Researcher: How does an antibody grip a site that mixes greasy helical side chains with acidic groups and a loop? The target is a DUF937 domain-containing protein from Acetobacteraceae.

Target sequence: MGLFDQISGMVSSALGGGDAPAGDAPGGDVQAQVMSVLQQHGIDGMSGVMQQFEQSGMGAHVASWIGNGQNLPISADQVQQALGSPVIASIAERFGIDPSTAANLLAQHLPAAVDQATPDAS

Starting antibody Fv: VH: EVQLVESGGGLVQPGGSLRLSCAASGFTFSDANMSWVRQAPGKGPEWVANIRRDGSRIHYVDSVKGRFTISRDNAKNSLYLQMNSLRAEDTAVYYCARDVGERGEGPYWGQGTLVTVSS VL: DIQMTQSPSSLSASVGDRVTVTCRASEFIRDYLNWYQQKPGKAPKVLIYAADNLQSGVPSRFSGSGSGTDFTLTISSLQPEDFATYYCQQYLFAPMTFGQGTKLEIK

Structure prediction before any mutation:
Amino acid sequence: MGLFDQISGMVSSALGGGDAPAGDAPGGDVQAQVMSVLQQHGIDGMSGVMQQFEQSGMGAHVASWIGNGQNLPISADQVQQALGSPVIASIAERFGIDPSTAANLLAQHLPAAVDQATPDAS
Amino acid sequence: EVQLVESGGGLVQPGGSLRLSCAASGFTFSDANMSWVRQAPGKGPEWVANIRRDGSRIHYVDSVKGRFTISRDNAKNSLYLQMNSLRAEDTAVYYCARDVGERGEGPYWGQGTLVTVSS
Amino acid sequence: DIQMTQSPSSLSASVGDRVTVTCRASEFIRDYLNWYQQKPGKAPKVLIYAADNLQSGVPSRFSGSGSGTDFTLTISSLQPEDFATYYCQQYLFAPMTFGQGTKLEIK
Repeated sequence: MGLFDQISGMVSSALGGGDAPAGDAPGGDVQAQVMSVLQQHGIDGMSGVMQQFEQSGMGAHVASWIGNGQNLPISADQVQQALGSPVIASIAERFGIDPSTAANLLAQHLPAAVDQATPDAS
Repeated sequence: EVQLVESGGGLVQPGGSLRLSCAASGFTFSDANMSWVRQAPGKGPEWVANIRRDGSRIHYVDSVKGRFTISRDNAKNSLYLQMNSLRAEDTAVYYCARDVGERGEGPYWGQGTLVTVSS
Repeated sequence: DIQMTQSPSSLSASVGDRVTVTCRASEFIRDYLNWYQQKPGKAPKVLIYAADNLQSGVPSRFSGSGSGTDFTLTISSLQPEDFATYYCQQYLFAPMTFGQGTKLEIK
């Protein structure tokens, strides 16, 4: 029970953090684990994540996350469309959460993570 | 007409400091992200640093982190590069550059100022 | 860091030739790519920005294409003033890296 809440908080912090996360646990561990799962599915780094959303028809969302303005939000369904159910299931399994929770956490935090990884290119 | 005019270059010994300035005109400076780019003799260009239009976000190439500081003064339409602990490998022409803009505005580079770091 | 690989490193051509230069990014950069021309002793001049947008004042014989990781600069009919070194640059991720250059020489 408490472990699930701790993992959810760690995943949320790591996805929404930046290059130097700080938190209850090593944020680098959580972020590294998420990126490791993505890489195992052929999604290499933040550029790979952006490519998945671009190929899924969400290029306008990707552009908004890179720019200086507000980030367009995405839904859990759009995350599943872009990354795929096997990827979401693997993340969910790694952290002991259900796939819908994993998709919602990614939807909440991926836009900010992309924004932090790019230097406000226009 | 966009103009970017760099100044402050010169000869300095290793370990020394220089402050570069860039005076901007012909566009709304406070709407533009800005960069410094350098080019060593006989080499290709190397991006050095950039700064967001409001100064809130800054990036550096690893080789200058902790030694160089980019800053801007939007009231004076000016971009700066404070260079400390200079090394011979910092010898280059330094260009002030406006980054690609949101309204289909292309980037623009000044003509550069030469920095020579030599004993 | 994103590596930008230009090909060829040098090229000989005659006035009137159609010339292509390629640039490959080591990671997906969408269309955040610029092309520059540089003549000896001069500052680099912007030719193309955002992969395929012609900079104001640049002759229409220059064009850019590509997205993702593979990009091409084309000169449709080479003129004497086009002999120079050409650079590509990605500007999506810091550090905003340049290719190593392509030197275009007269044949």

Modeller: It needs both nonpolar packing and partners for the charges. Every structure and binding effect here is a computed prediction, not a measurement. Numbering runs sequentially along each chain, and antibody residues are always marked heavy or light.

Researcher: Is it correct that heavy N33V, R57K and V100S with light R30K outperform the starting baseline?

Modeller: No, this mutant is predicted to underperform. In the baseline, heavy Asn33 hydrogen-bonds to the backbone of target Asp120, heavy Arg57 forms salt bridges with target Asp115 and Asp120, and heavy Val100 grazes target Ser122. Light Arg30 pairs with target Glu54. The mutant has no reliable placement, and no single change can be blamed.

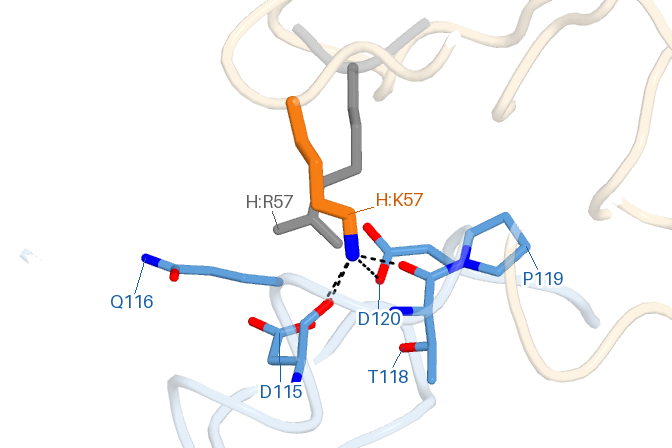
Heavy R57K near target Asp115, Gln116 and Asp120, with the old side chain gray, the new one orange and target residues blue. Each close-up shows one of several predicted models, with close polar atoms joined by dashes; the discussion ignores those that don't recur across predictions.

Researcher: Estimate the effect of heavy N33S and V100P with light Y32K and M96L.

Modeller: They likely impair binding. Light Tyr32 in the baseline rests against target Ile66, Ala121 and Ser122, and light Met96 against target Pro119. Trading a ring for a charge could spoil that packing, but the changes come together and the new pose is uncertain.

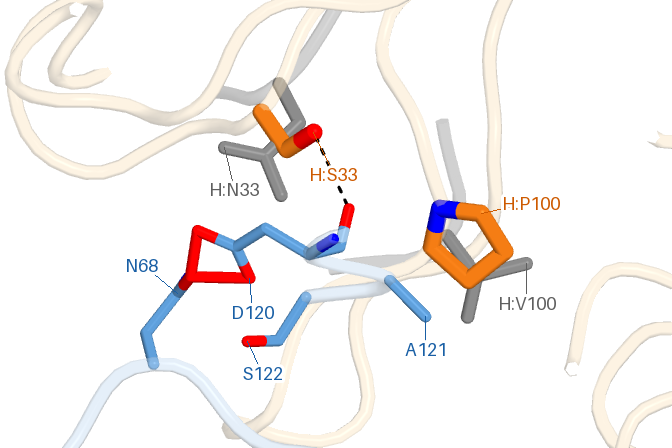
Heavy N33S and V100P with target Asn68, Asp120, Ala121 and Ser122.

Researcher: How does heavy N50S fare?

Modeller: About equally, by prediction. The asparagine in CDR-H2 only brushes target Pro119, and serine makes no lasting contact, so little seems to be at stake.

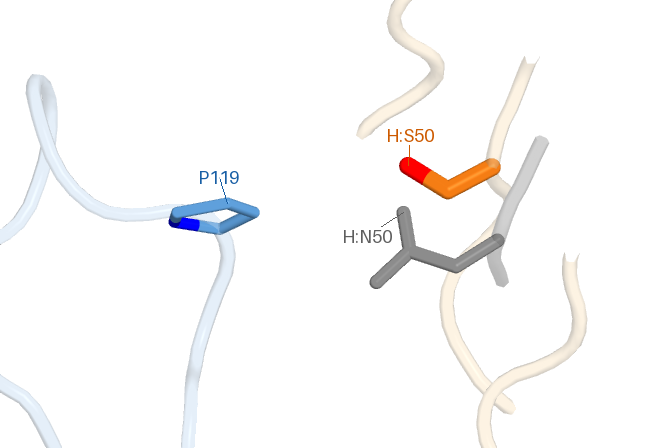
Heavy N50S beside target Pro119.

Researcher: Is heavy G101I predicted to be an improvement?

Modeller: No, roughly equal. This CDR-H3 glycine skims target Ser122, and the bulkier isoleucine finds nothing steady to lean on. The baseline stays.

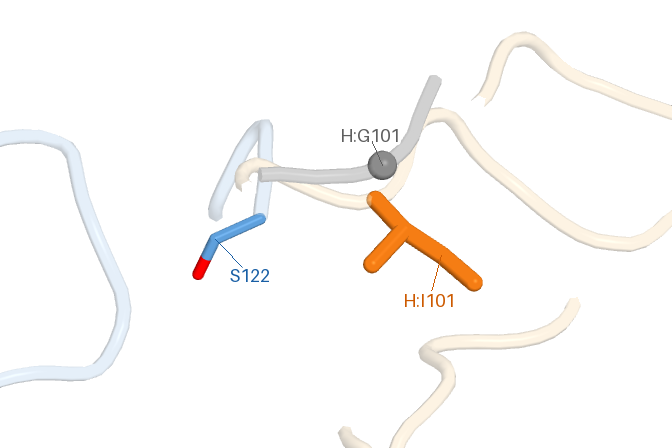
Heavy G101I beside target Ser122.

Researcher: Does heavy R53I outperform the baseline?

Modeller: No, it is expected to underperform. The arginine lies against target Asn68, and with isoleucine the pose becomes uncertain. A branched hydrocarbon may suit that polar loop poorly.

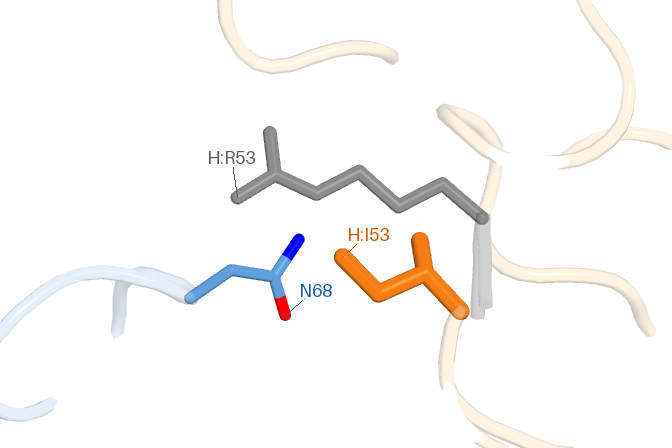
Heavy R53I beside target Asn68.

Researcher: Do heavy R52W and R57N improve, impair or maintain binding?

Modeller: They likely impair it severely. Both CDR-H2 arginines form salt bridges with target Asp120, and heavy Arg57 also reaches target Asp115. No dependable pose emerges. Removing two positive charges from an acidic patch is a plausible cause, though their shares cannot be separated.

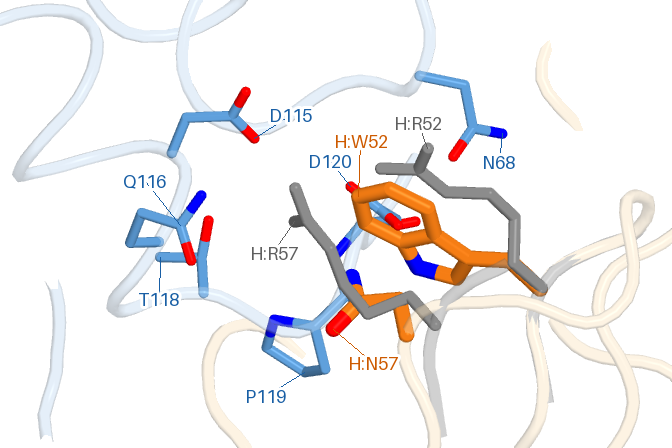
Heavy R52W and R57N, laid onto the earlier design's pose, with target Asp115, Thr118 and Asp120.

Researcher: How do heavy R57L and light Y32R fare together?

Modeller: Worse, in the prediction. Heavy Leu57 rests on target Gln116 but cannot make arginine's salt bridges or its hydrogen bonds to the target backbone. Light Arg32 keeps target Ile66 while losing target Ala121 and Ser122, and light Tyr91 also leaves that alanine. Either change could be responsible.

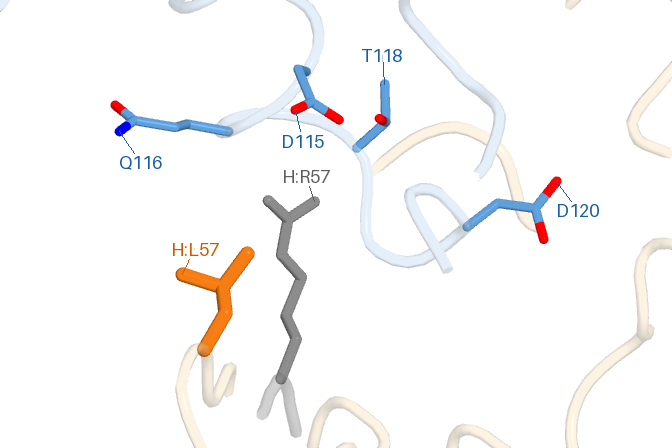
Heavy R57L with target Asp115, Gln116, Thr118 and Asp120.

Researcher: Is light F93Q a predicted improvement?

Modeller: No, a large step backward. This CDR-L3 phenylalanine nestles against target Ser47, Met50, Ala117 and Thr118, and the glutamine mutant has no trustworthy pose. As this is the only change, the position matters, probably because a polar amide is costly to bury there.

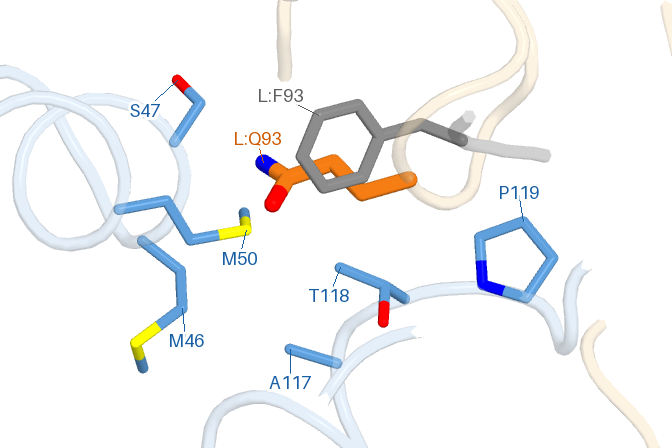
Light F93Q with target Met46, Ser47, Met50 and Ala117.

Researcher: Would it be correct to say light F28W outperforms the baseline?

Modeller: Yes, it is predicted to, and it becomes the baseline. The CDR-L1 phenylalanine lies along target Ser47, Met50, Gln51 and Glu54. Tryptophan still covers the last three and adds a hydrogen bond involving backbone with target Ser47, while heavy Arg57 gains contact with target Gln116. The broader ring probably covers this helix better.

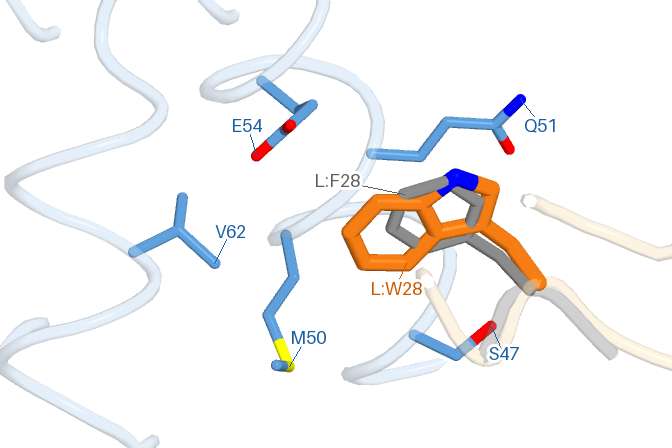
Light F28W with target Ser47, Met50, Gln51 and Glu54.

Researcher: Estimate the effect of heavy N33P, R57K and V100I with light F93L.

Modeller: They likely improve binding, and all are carried forward. Heavy Pro33 trades a hydrogen bond to target Asp120 for packing on target Ala121. Heavy Arg57 engages only target Gln116 in the tryptophan baseline, whereas lysine also forms a salt bridge with target Asp115 and hydrogen-bonds to the backbone there and at target Thr118. Heavy Ile100, like valine, only grazes the loop. Light Leu93 gives up target Thr118 but keeps target Met46, Ser47, Met50 and Ala117.

Elsewhere, heavy Arg52 gains a salt bridge with target Asp115, heavy His59 hydrogen-bonds to the backbone of target Gln116, and light Ala94 bonds backbone to backbone with target Ala117. Heavy Glu102 leaves target Asn68. No change earns sole credit, and heavy R57K also appears in an earlier losing mutant.

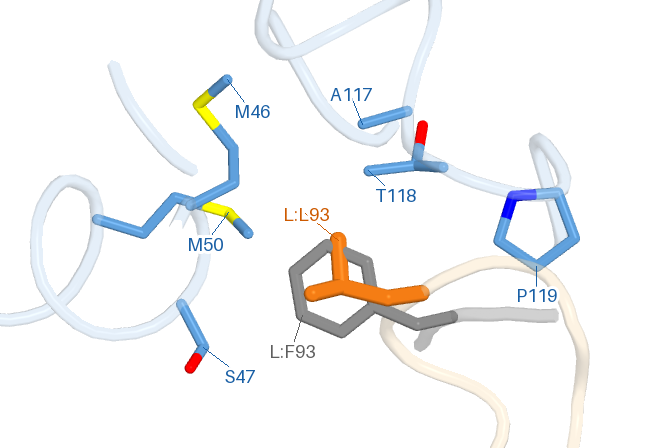
Light F93L with target Met46, Ser47, Met50 and Ala117.

Researcher: How does light Y91R fare?

Modeller: About equally, as modelled, so tyrosine stays. Its packing on target Ala121 gives way to glancing contact with that residue and target Pro119. Heavy Lys57 loses touch with target Asp120, and light Trp28 loses its hydrogen bond, which suggests neither contact is essential.

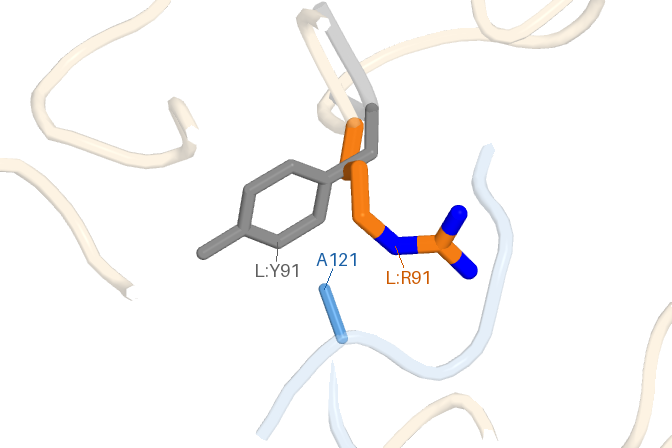
Light Y91R beside target Ala121.

Researcher: Are heavy H59M and light W28S predicted to improve on the baseline?

Modeller: No, they are a big step backward. Light Ser28 scarcely reaches target Ser47, abandoning the helix face that tryptophan covers. Heavy Met59 swaps the hydrogen bond to target Gln116 for packing on target Ala117 and Pro119, and heavy Lys57 loses its packing. The missing ring is a reasonable suspect, but it is not isolated.

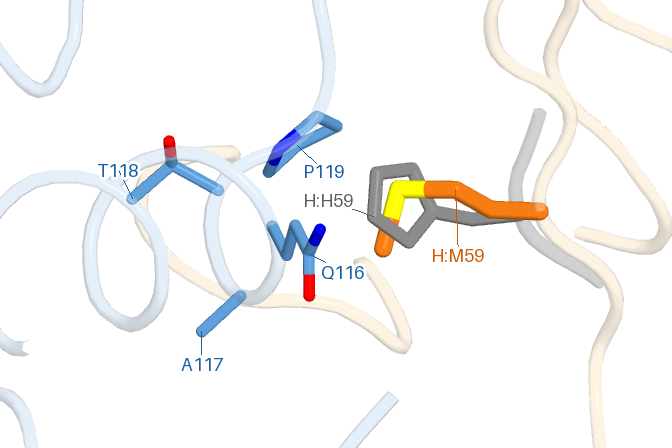
Heavy H59M with target Gln116, Ala117, Thr118 and Pro119.

Researcher: Do heavy N50D and light R30K outperform the baseline?

Modeller: Yes, by prediction, and both join it. Light Lys30 preserves arginine's packing and salt bridge with target Glu54. Heavy Asn50 by now packs on target Pro119 and hydrogen-bonds to its backbone, whereas aspartate merely brushes it. These contacts do not explain the gain.

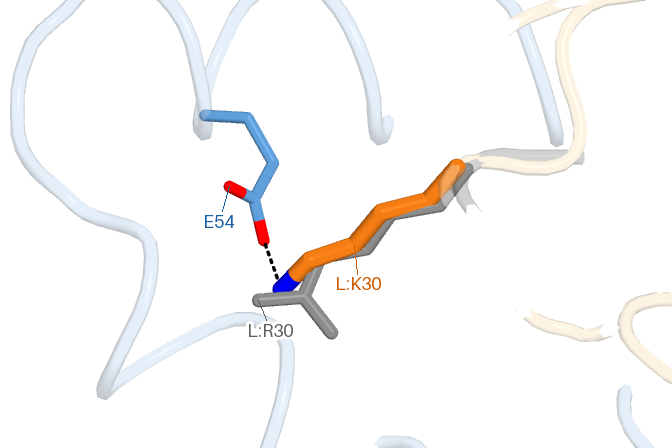
Light R30K beside target Glu54.

Researcher: Estimate the effect of heavy P33S and D50N with light W28F and M96L.

Modeller: They likely impair binding greatly. Light Phe28 keeps only target Gln51, losing target Met50 and Glu54. Heavy Ser33 touches target Asp120, as proline now does, and adds a hydrogen bond to its backbone. Heavy Asn50 stays marginal, light Leu96 still meets target Pro119, and heavy Ile100 loses target Ser122. The reduced helix coverage fits the earlier preference for tryptophan, though any of the changes may contribute.

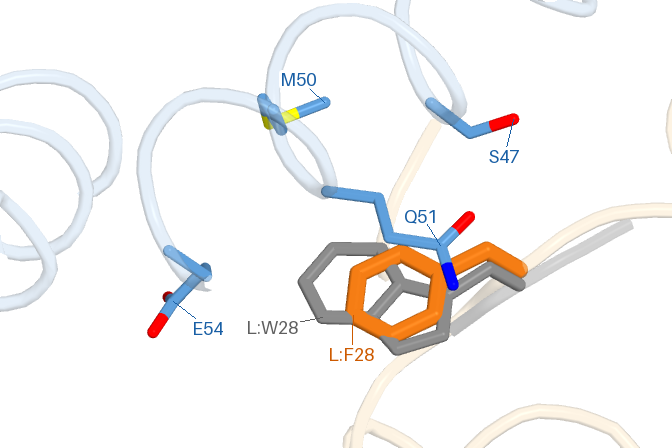
Light W28F with target Ser47, Met50, Gln51 and Glu54.

Researcher: How do heavy R53H and light L93Y fare?

Modeller: Far worse, in the prediction. Heavy His53, like the arginine in this baseline, only skims target Asn68 and Asp120. Light Tyr93 keeps target Met46 and Ala117 but loses target Ser47 and Met50. Heavy Ile100 comes off target Ala121 and Ser122, although heavy Glu102 gains a hydrogen bond to target Asn68. Tyrosine's hydroxyl may be unwelcome, echoing glutamine, but the heavy change could matter too.

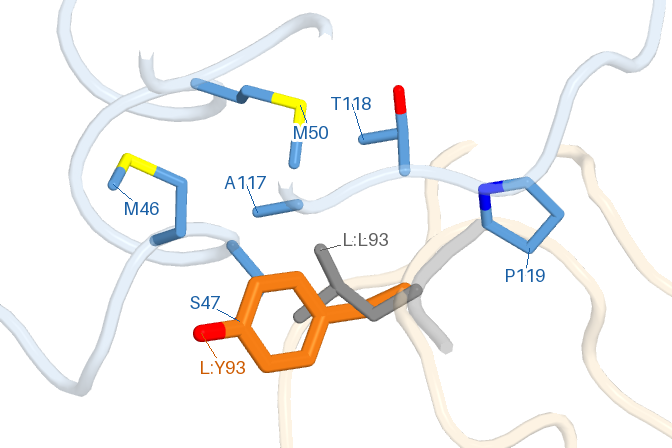
Light L93Y with target Met46, Ser47, Met50 and Ala117.

Researcher: Which design is best overall?

Modeller: The one with heavy N33P, N50D, R57K and V100I and light F28W, R30K and F93L. It is predicted to bind far better than the start, with a confidently modelled interface.

Final sequence: VH: EVQLVESGGGLVQPGGSLRLSCAASGFTFSDAPMSWVRQAPGKGPEWVADIRRDGSKIHYVDSVKGRFTISRDNAKNSLYLQMNSLRAEDTAVYYCARDIGERGEGPYWGQGTLVTVSS VL: DIQMTQSPSSLSASVGDRVTVTCRASEWIKDYLNWYQQKPGKAPKVLIYAADNLQSGVPSRFSGSGSGTDFTLTISSLQPEDFATYYCQQYLLAPMTFGQGTKLEIK

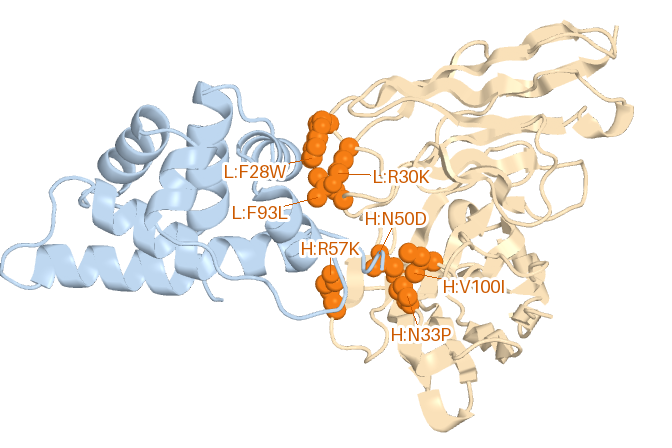
The whole final complex, with the target pale blue, the binder pale orange and side chains that differ from the start as orange spheres.

Researcher: What does this target want from a binder?

Modeller: The predictions favor nonpolar cover around target Met50, with tryptophan at light 28 and leucine or phenylalanine at light 93, supported by light Leu92 and Tyr32 against target Ile66. They favor positive side chains at heavy 52 and 57 facing target Asp115 and Asp120, and at light 30 facing target Glu54. Heavy His59 and light Ala94 hold the target loop's backbone region, while heavy Pro33 and Ile100 pack farther along it.

Heavy 101 and light 91 tolerate the replacements tried. The predictions argue against glutamine at light 93 and isoleucine at heavy 53. On the less direct evidence of combined changes, they also disfavor tyrosine at light 93, shrinking light 28, and removing the positive charges opposite the target's aspartates.